# Reading the interface of a minibinder for a PqqD family protein

The target is a PqqD family protein from Myxococcia, possibly a single domain of it, and the binder has 88 residues. The structures and binding effects described here all come from prediction rather than measurement.

Target sequence: MSSLKQNSSVHFRNFDEHLILLDPNNALLHQLNEVGARIWELCDGQHTANEIANTLAQEYDVSVEQAREDLEQFTTQLKAKNLVTVGSSATT

Starting design: MQLSLSLSFFASMSKKKRKRFLRFIVDMLSEVYEENLEEIERLYEEAQEKGSDIEVLKKLMKIAKKLQAKQLARQASQQLSEDESSSQ

In silico complex, binder last:
Amino acid sequence: MSSLKQNSSVHFRNFDEHLILLDPNNALLHQLNEVGARIWELCDGQHTANEIANTLAQEYDVSVEQAREDLEQFTTQLKAKNLVTVGSSATT
Amino acid sequence: MQLSLSLSFFASMSKKKRKRFLRFIVDMLSEVYEENLEEIERLYEEAQEKGSDIEVLKKLMKIAKKLQAKQLARQASQQLSEDESSSQ
Repeated sequence: MSSLKQNSSVHFRNFDEHLILLDPNNALLHQLNEVGARIWELCDGQHTANEIANTLAQEYDVSVEQAREDLEQFTTQLKAKNLVTVGSSATT
Repeated sequence: MQLSLSLSFFASMSKKKRKRFLRFIVDMLSEVYEENLEEIERLYEEAQEKGSDIEVLKKLMKIAKKLQAKQLARQASQQLSEDESSSQ
């Protein structure tokens, strides 16, 4: 199963309730809301997309199916902008 | 969820919040490009004298692109120098 990891070249900081990402490869700034910031935090190379979706479903009281759909849309954008990488996790 | 900073998001801020946000961006850039801290501050001050908050934000984004290009060029130059000096 694959895991999602923040690209180590991306810098990020909170500004009030928002998370601001600086992508140095394109010199672009991205603003994430609370849910986006939580997903970003969970992209630590230790969680699969399914594990992240389960966590979001629990924390925001939505179905796992809804969380999975929302996560896929968001992570597709993160991957397209090279903000995250996809790794392989060994199953134990 | 939003992935990109929109100009409408910035423009909807109060004047005070826009000034805080511009300072936040300068500080963030100064950490990433710490060798260029004095240049970043100087260019920020120049941009504030000349333009609106939106124009200052656009200038900061241009500064970030310029500094990234300089960093990539410096890294490439260092590798060429190491290759020319010696092979071990």

The binder's helix 2 lies across the target's strands, meeting Phe15, Ile20, Leu22 and Leu29, with salt bridges to Arg13 and Asp16. The binder's N-terminal loop reaches the target's helices around Val35 and Phe74, while helix 4 touches target Pro24 and Asn25. Each variant is made from the running best, initially this design, and compared with it.

## The middle of helix 2

Binder Ile25 rests against target Leu29. Does the I25D variant gain or lose affinity?

Prediction: It loses a great deal. The variant has no reliably modelled position on the target. Aspartate probably brings a charge into a greasy patch, where shedding its water is costly.

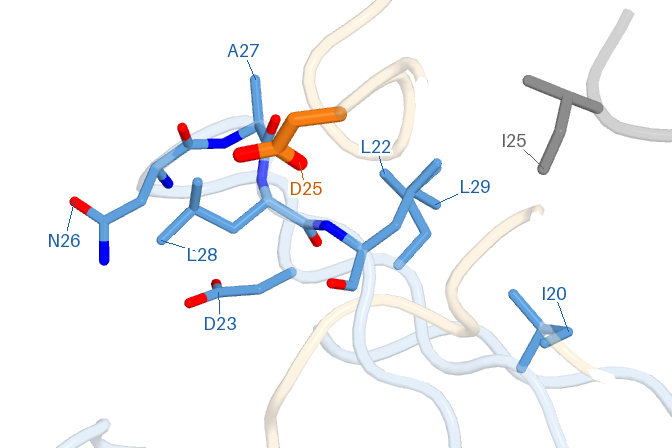
I25D, overlaid on the earlier design's pose, near target Ile20, Leu22 and Leu29, with the old side chain gray, the new one orange and target residues blue. Only one of the repeated predictions is pictured each time, with dashes for its possible hydrogen bonds; only those that persist from model to model count as bonds in the text.

Binder Phe21 touches target Phe15 and Ile20. Does F21V retain, exceed or fall short of the binding of the running best?

Prediction: It falls short. Valine keeps Phe15 but misses Ile20, and binder Leu5 slips off target Leu29. The smaller side chain seems unable to span this hydrophobic surface.

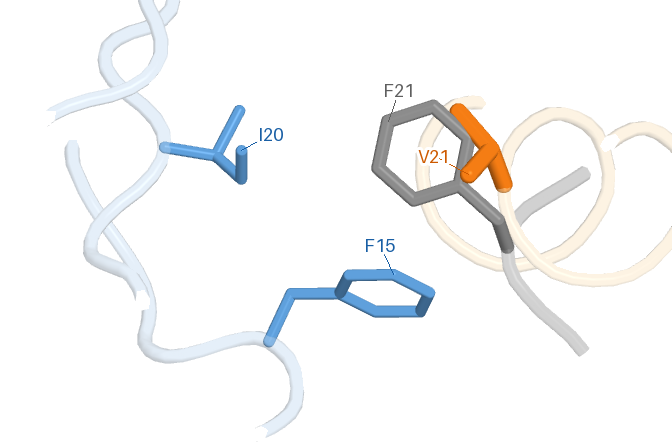
F21V beside target Phe15 and Ile20.

Back at binder Ile25, the neighbor of target Leu29, what does I25L do to affinity?

Prediction: It leaves it about the same. Leucine keeps that contact, while others nearby come and go. Together with the aspartate result, this suggests that hydrophobic character matters more here than exact shape. Isoleucine stays.

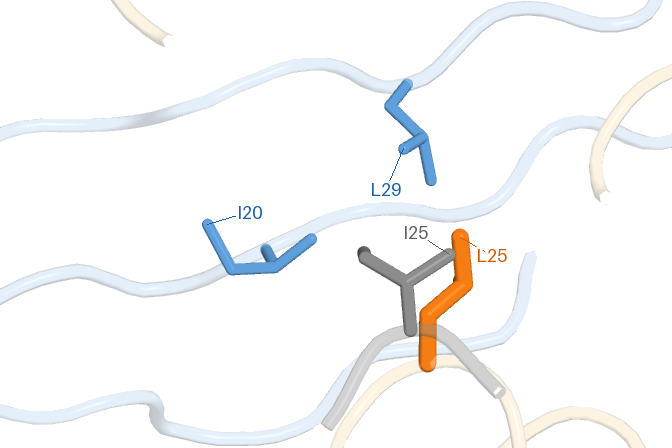
I25L with target Ile20 and Leu29.

## Helix 1

Binder Phe9 lies against target His18 and Gln31. Does F9W gain or lose affinity?

Prediction: Neither; affinity is roughly conserved. Tryptophan meets the same residues, so its larger ring apparently finds nothing more to hold. Phenylalanine stays.

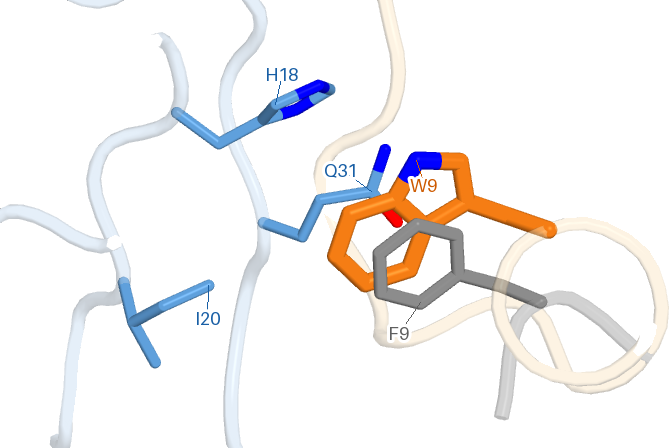
F9W near target His18, Ile20 and Gln31.

## Helix 2 along the target's strands

Binder Val32 touches target His11 and Leu22. How does V32L binding compare with that of the running best?

Prediction: It exceeds it, and V32L becomes the running best. Leucine touches only His11, but binder Phe21 and Leu57 now reach target Leu29, while the N-terminal loop gives up some contacts. One possible reason for the gain is that leucine suits a helix better than valine, which branches close to the backbone.

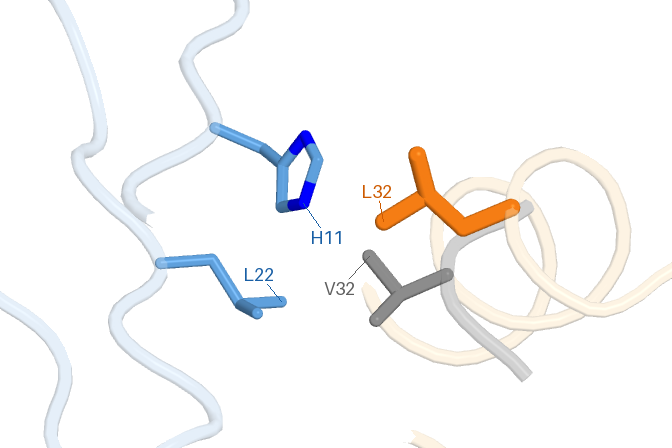
V32L next to target His11 and Leu22.

Binder Phe24 spreads over target Arg13, Asn14, Phe15 and Ile20. What does F24L do to affinity?

Prediction: It lowers it. Leucine loses Asn14, and binder helix 4 loses contacts too, despite new backbone hydrogen bonds from the N-terminal loop. A flat ring probably covers this stretch of strand more fully.

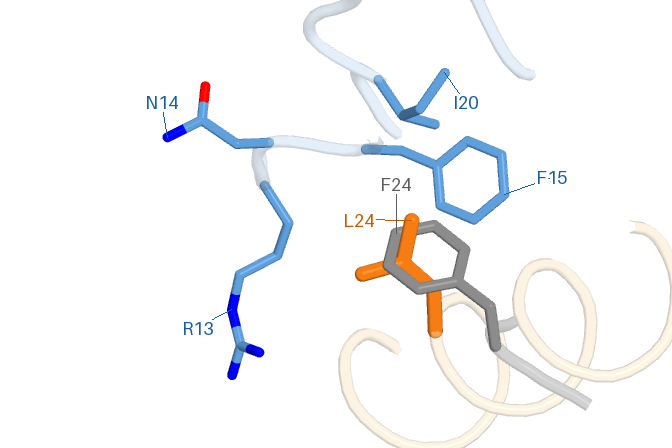
F24L against target Arg13, Asn14, Phe15 and Ile20.

Binder Leu32 now sits against target His11. Does L32A gain or lose affinity?

Prediction: Neither, to any clear degree. Even alanine reaches His11, so bulk seems unimportant. Both alanine and leucine form helices more readily than valine, which fits the helix explanation. Leucine is carried forward.

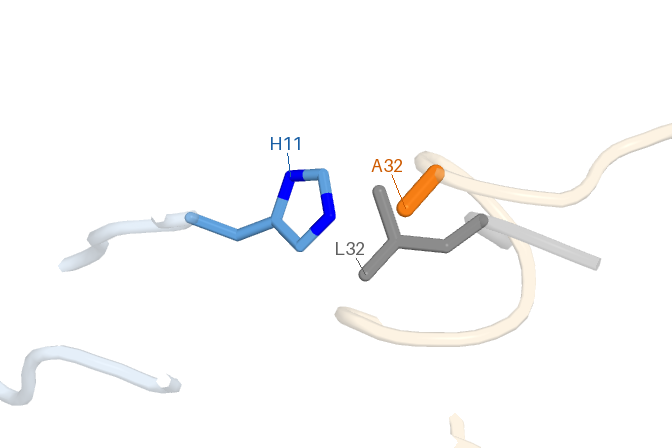
L32A beside target His11.

Binder Phe24 still covers target Arg13 to Phe15, along with Ile20. Does F24N match, exceed or fall short of the running best in binding?

Prediction: It falls far short. Asparagine touches only Arg13. Leucine at least offered a hydrophobic surface to Phe15 and Ile20, and a small polar side chain likely leaves them poorly covered.

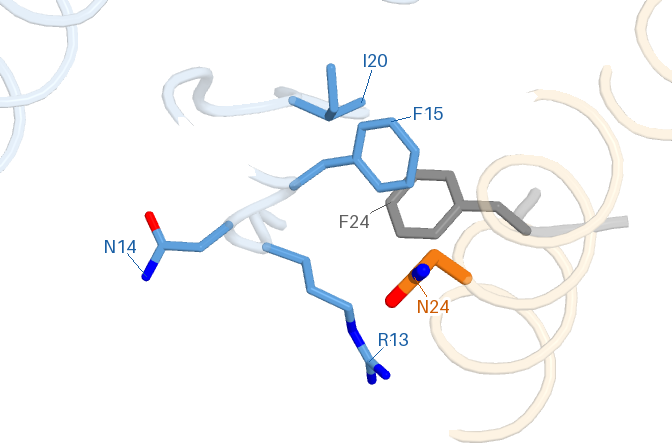
F24N with target Arg13, Asn14, Phe15 and Ile20.

## Polar positions on helices 4 and 2

In the running best, binder Gln68 touches target Pro24. What does Q68L do to affinity?

Prediction: It lowers it. Leucine touches Asn25 as well as Pro24, while binder Phe9 loses target His30. These contacts do not readily explain the drop, though the partly polar target loop may prefer glutamine.

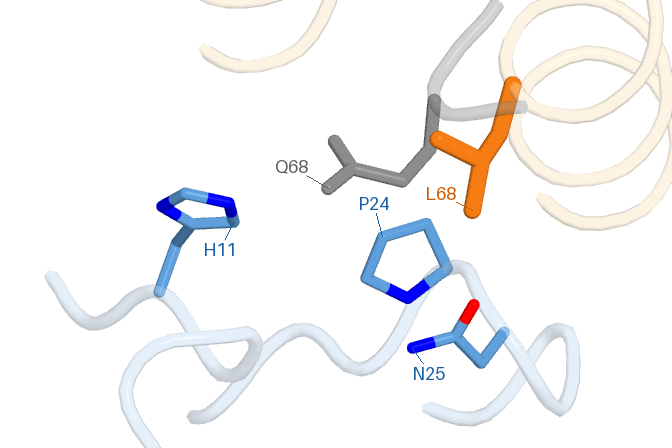
Q68L near target His11, Pro24 and Asn25.

Binder Glu31 forms a salt bridge with target Arg13. Does E31Q gain or lose affinity?

Prediction: Neither; affinity holds about level. Glutamine hydrogen-bonds to the same arginine, suggesting that a neutral polar partner is enough. Glutamate stays.

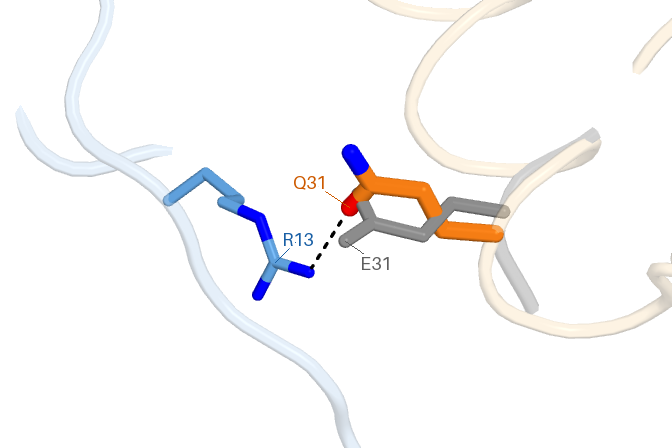
E31Q facing target Arg13.

Binder Ser77, in helix 4, makes no lasting contact with the target. Where does S77A binding stand against the running best?

Prediction: It exceeds it, so S77A joins V32L in the running best. Alanine stays clear of the target too, so contacts cannot explain the gain. It favors a helix more than serine does and may steady the binder's own fold.

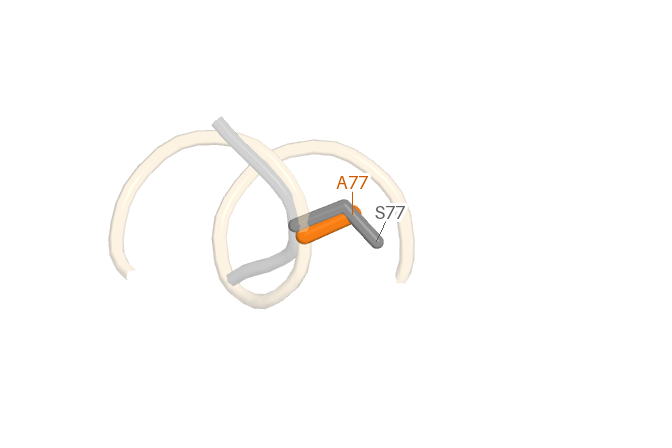
S77A, with no target residue close enough to be drawn.

## Around the target's Phe15 and Asp16

Binder Phe21 now touches target Leu29 as well as Phe15 and Ile20. What does F21V do to affinity in this setting?

Prediction: It lowers it sharply. Valine again keeps only Phe15, and binder Lys17 loses its own contact with that ring. The penalty may be larger this time because phenylalanine was bridging more of the surface.

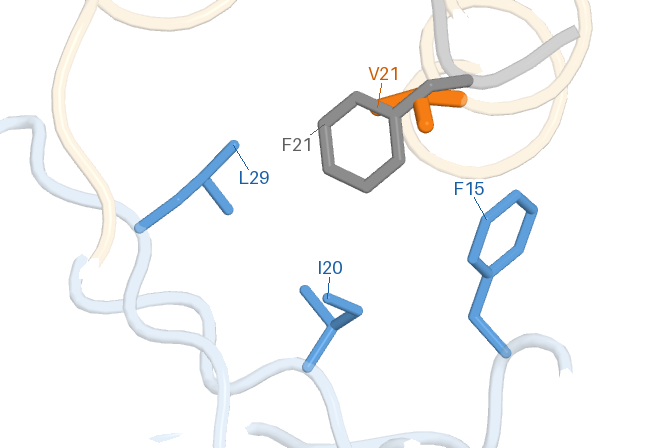
F21V among target Phe15, Ile20 and Leu29.

Binder Arg20 leans on target Phe15 and forms a salt bridge with Asp16. Does R20S gain or lose affinity?

Prediction: It loses affinity. Serine still touches Phe15, and binder Met13 joins in, but the salt bridge is gone. Asp16 probably favors a long, positively charged partner.

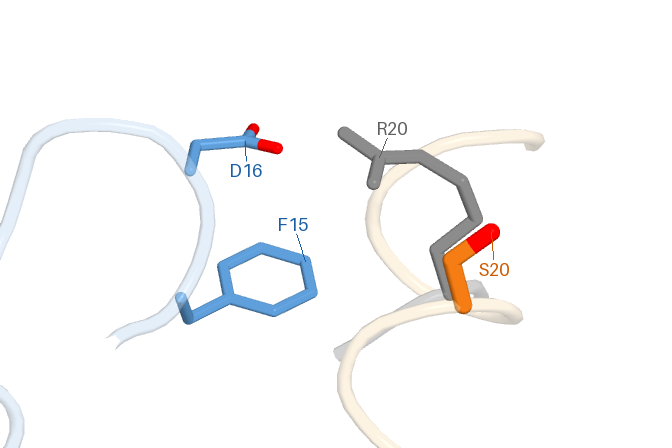
R20S beside target Phe15 and Asp16.

Binder Lys17 also touches target Phe15 and pairs with Asp16. Does K17H retain, exceed or fall short of the binding of the running best?

Prediction: It falls short. Histidine keeps Phe15 and hydrogen-bonds to Asp16, while the N-terminal loop's contacts shift. Being mostly neutral, histidine is likely a poor substitute for lysine's charge.

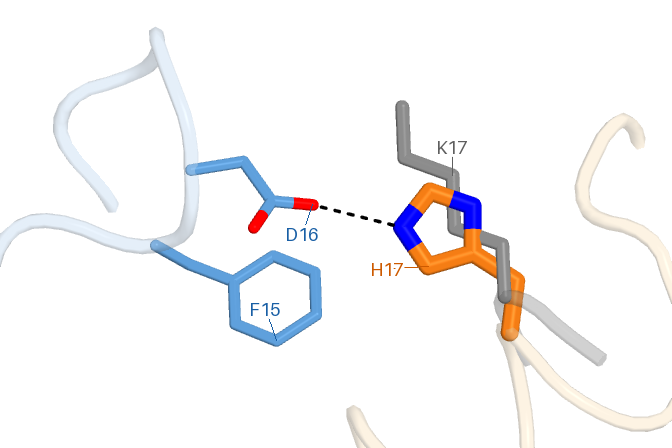
K17H beside target Phe15 and Asp16.

## Helix 4 and the N-terminal loop

Returning to binder Gln68, which rests by target Pro24, what does Q68W do to affinity?

Prediction: It lowers it. Tryptophan touches target Ser9, Pro24 and Asn25 and hydrogen-bonds to Asn25, but binder Lys65 loses Asn25 and binder Leu3 loses target Lys81. As with leucine, extra local contact brings no benefit, perhaps because a more hydrophobic residue here unsettles the fit elsewhere.

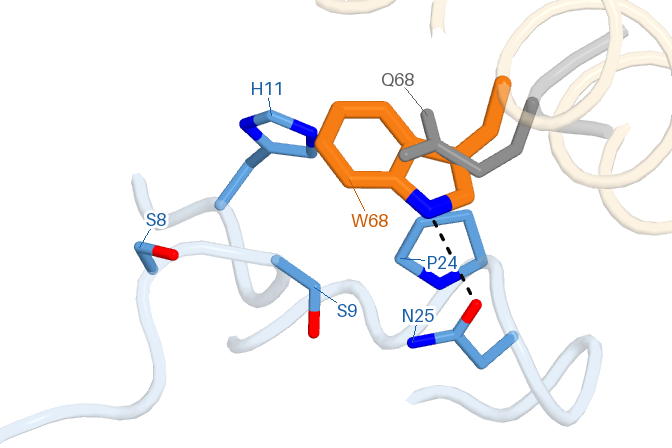
Q68W near target Ser9, Pro24 and Asn25.

Binder Ser4 lies against target Gln31, and their backbones share a hydrogen bond. Does S4Q gain or lose affinity?

Prediction: Neither; affinity is essentially conserved. Glutamine still hydrogen-bonds to target Gln31, though the backbone pairing is lost. One polar link seems to stand in for the other, and serine stays.

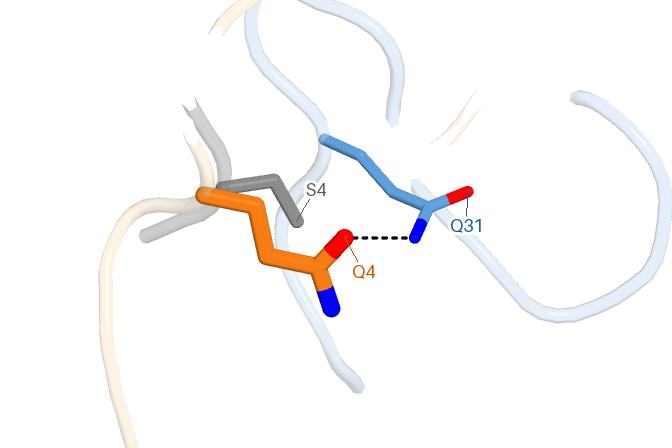
S4Q alongside target Gln31.

Binder Ala64 only grazes target Pro24. How does A64R binding compare with that of the running best?

Prediction: It falls far short. Arginine reaches target Leu22 and hydrogen-bonds to the backbone of Asp23, but binder Leu29, Leu32 and Leu57 lose target Leu22, His11 and Leu29, respectively. The long, charged side chain probably wedges into a tight space and pushes its neighbors off the target.

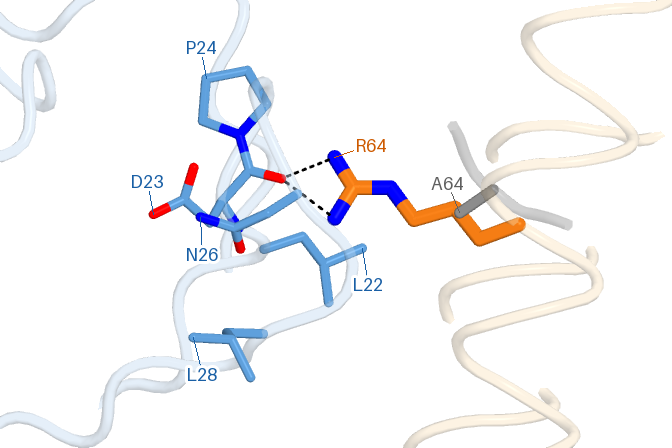
A64R near target Leu22, Asp23 and Pro24.

## What this target wants from a binder

The best design overall is V32L/S77A. It is predicted to bind far better than the starting design, with a confidently modelled interface.

Final design: MQLSLSLSFFASMSKKKRKRFLRFIVDMLSELYEENLEEIERLYEEAQEKGSDIEVLKKLMKIAKKLQAKQLARQAAQQLSEDESSSQ

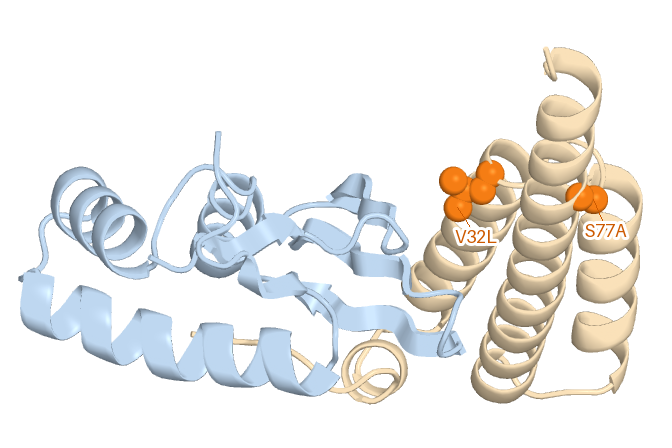
The final complex, with the target pale blue, the binder pale orange and the side chains that differ from the start as orange spheres.

The predictions favor a hydrophobic face on helix 2 over the target's Phe15, Ile20 and Leu29. That means phenylalanine at binder positions 21 and 24, and isoleucine or leucine at 25. Next to this patch, they favor positively charged Lys17 and Arg20 opposite target Asp16. Binder position 31 can meet target Arg13 with either glutamate or glutamine.

Helix-friendly residues also come out ahead: leucine or alanine at binder position 32, and alanine at 77. Position 9 accepts phenylalanine or tryptophan, and position 4 serine or glutamine. Binder Met1 and Leu3 cover the target's helices, and Leu57 and Met61 meet its strands, but their contributions are untested.

The changes to avoid, by these predictions, are shrinking the central rings, putting polar or charged groups in the hydrophobic patch, and giving up the charges facing Asp16. On helix 4, the predictions favor keeping alanine at 64 and glutamine at 68, where the replacements tried add local contacts yet lower computed affinity.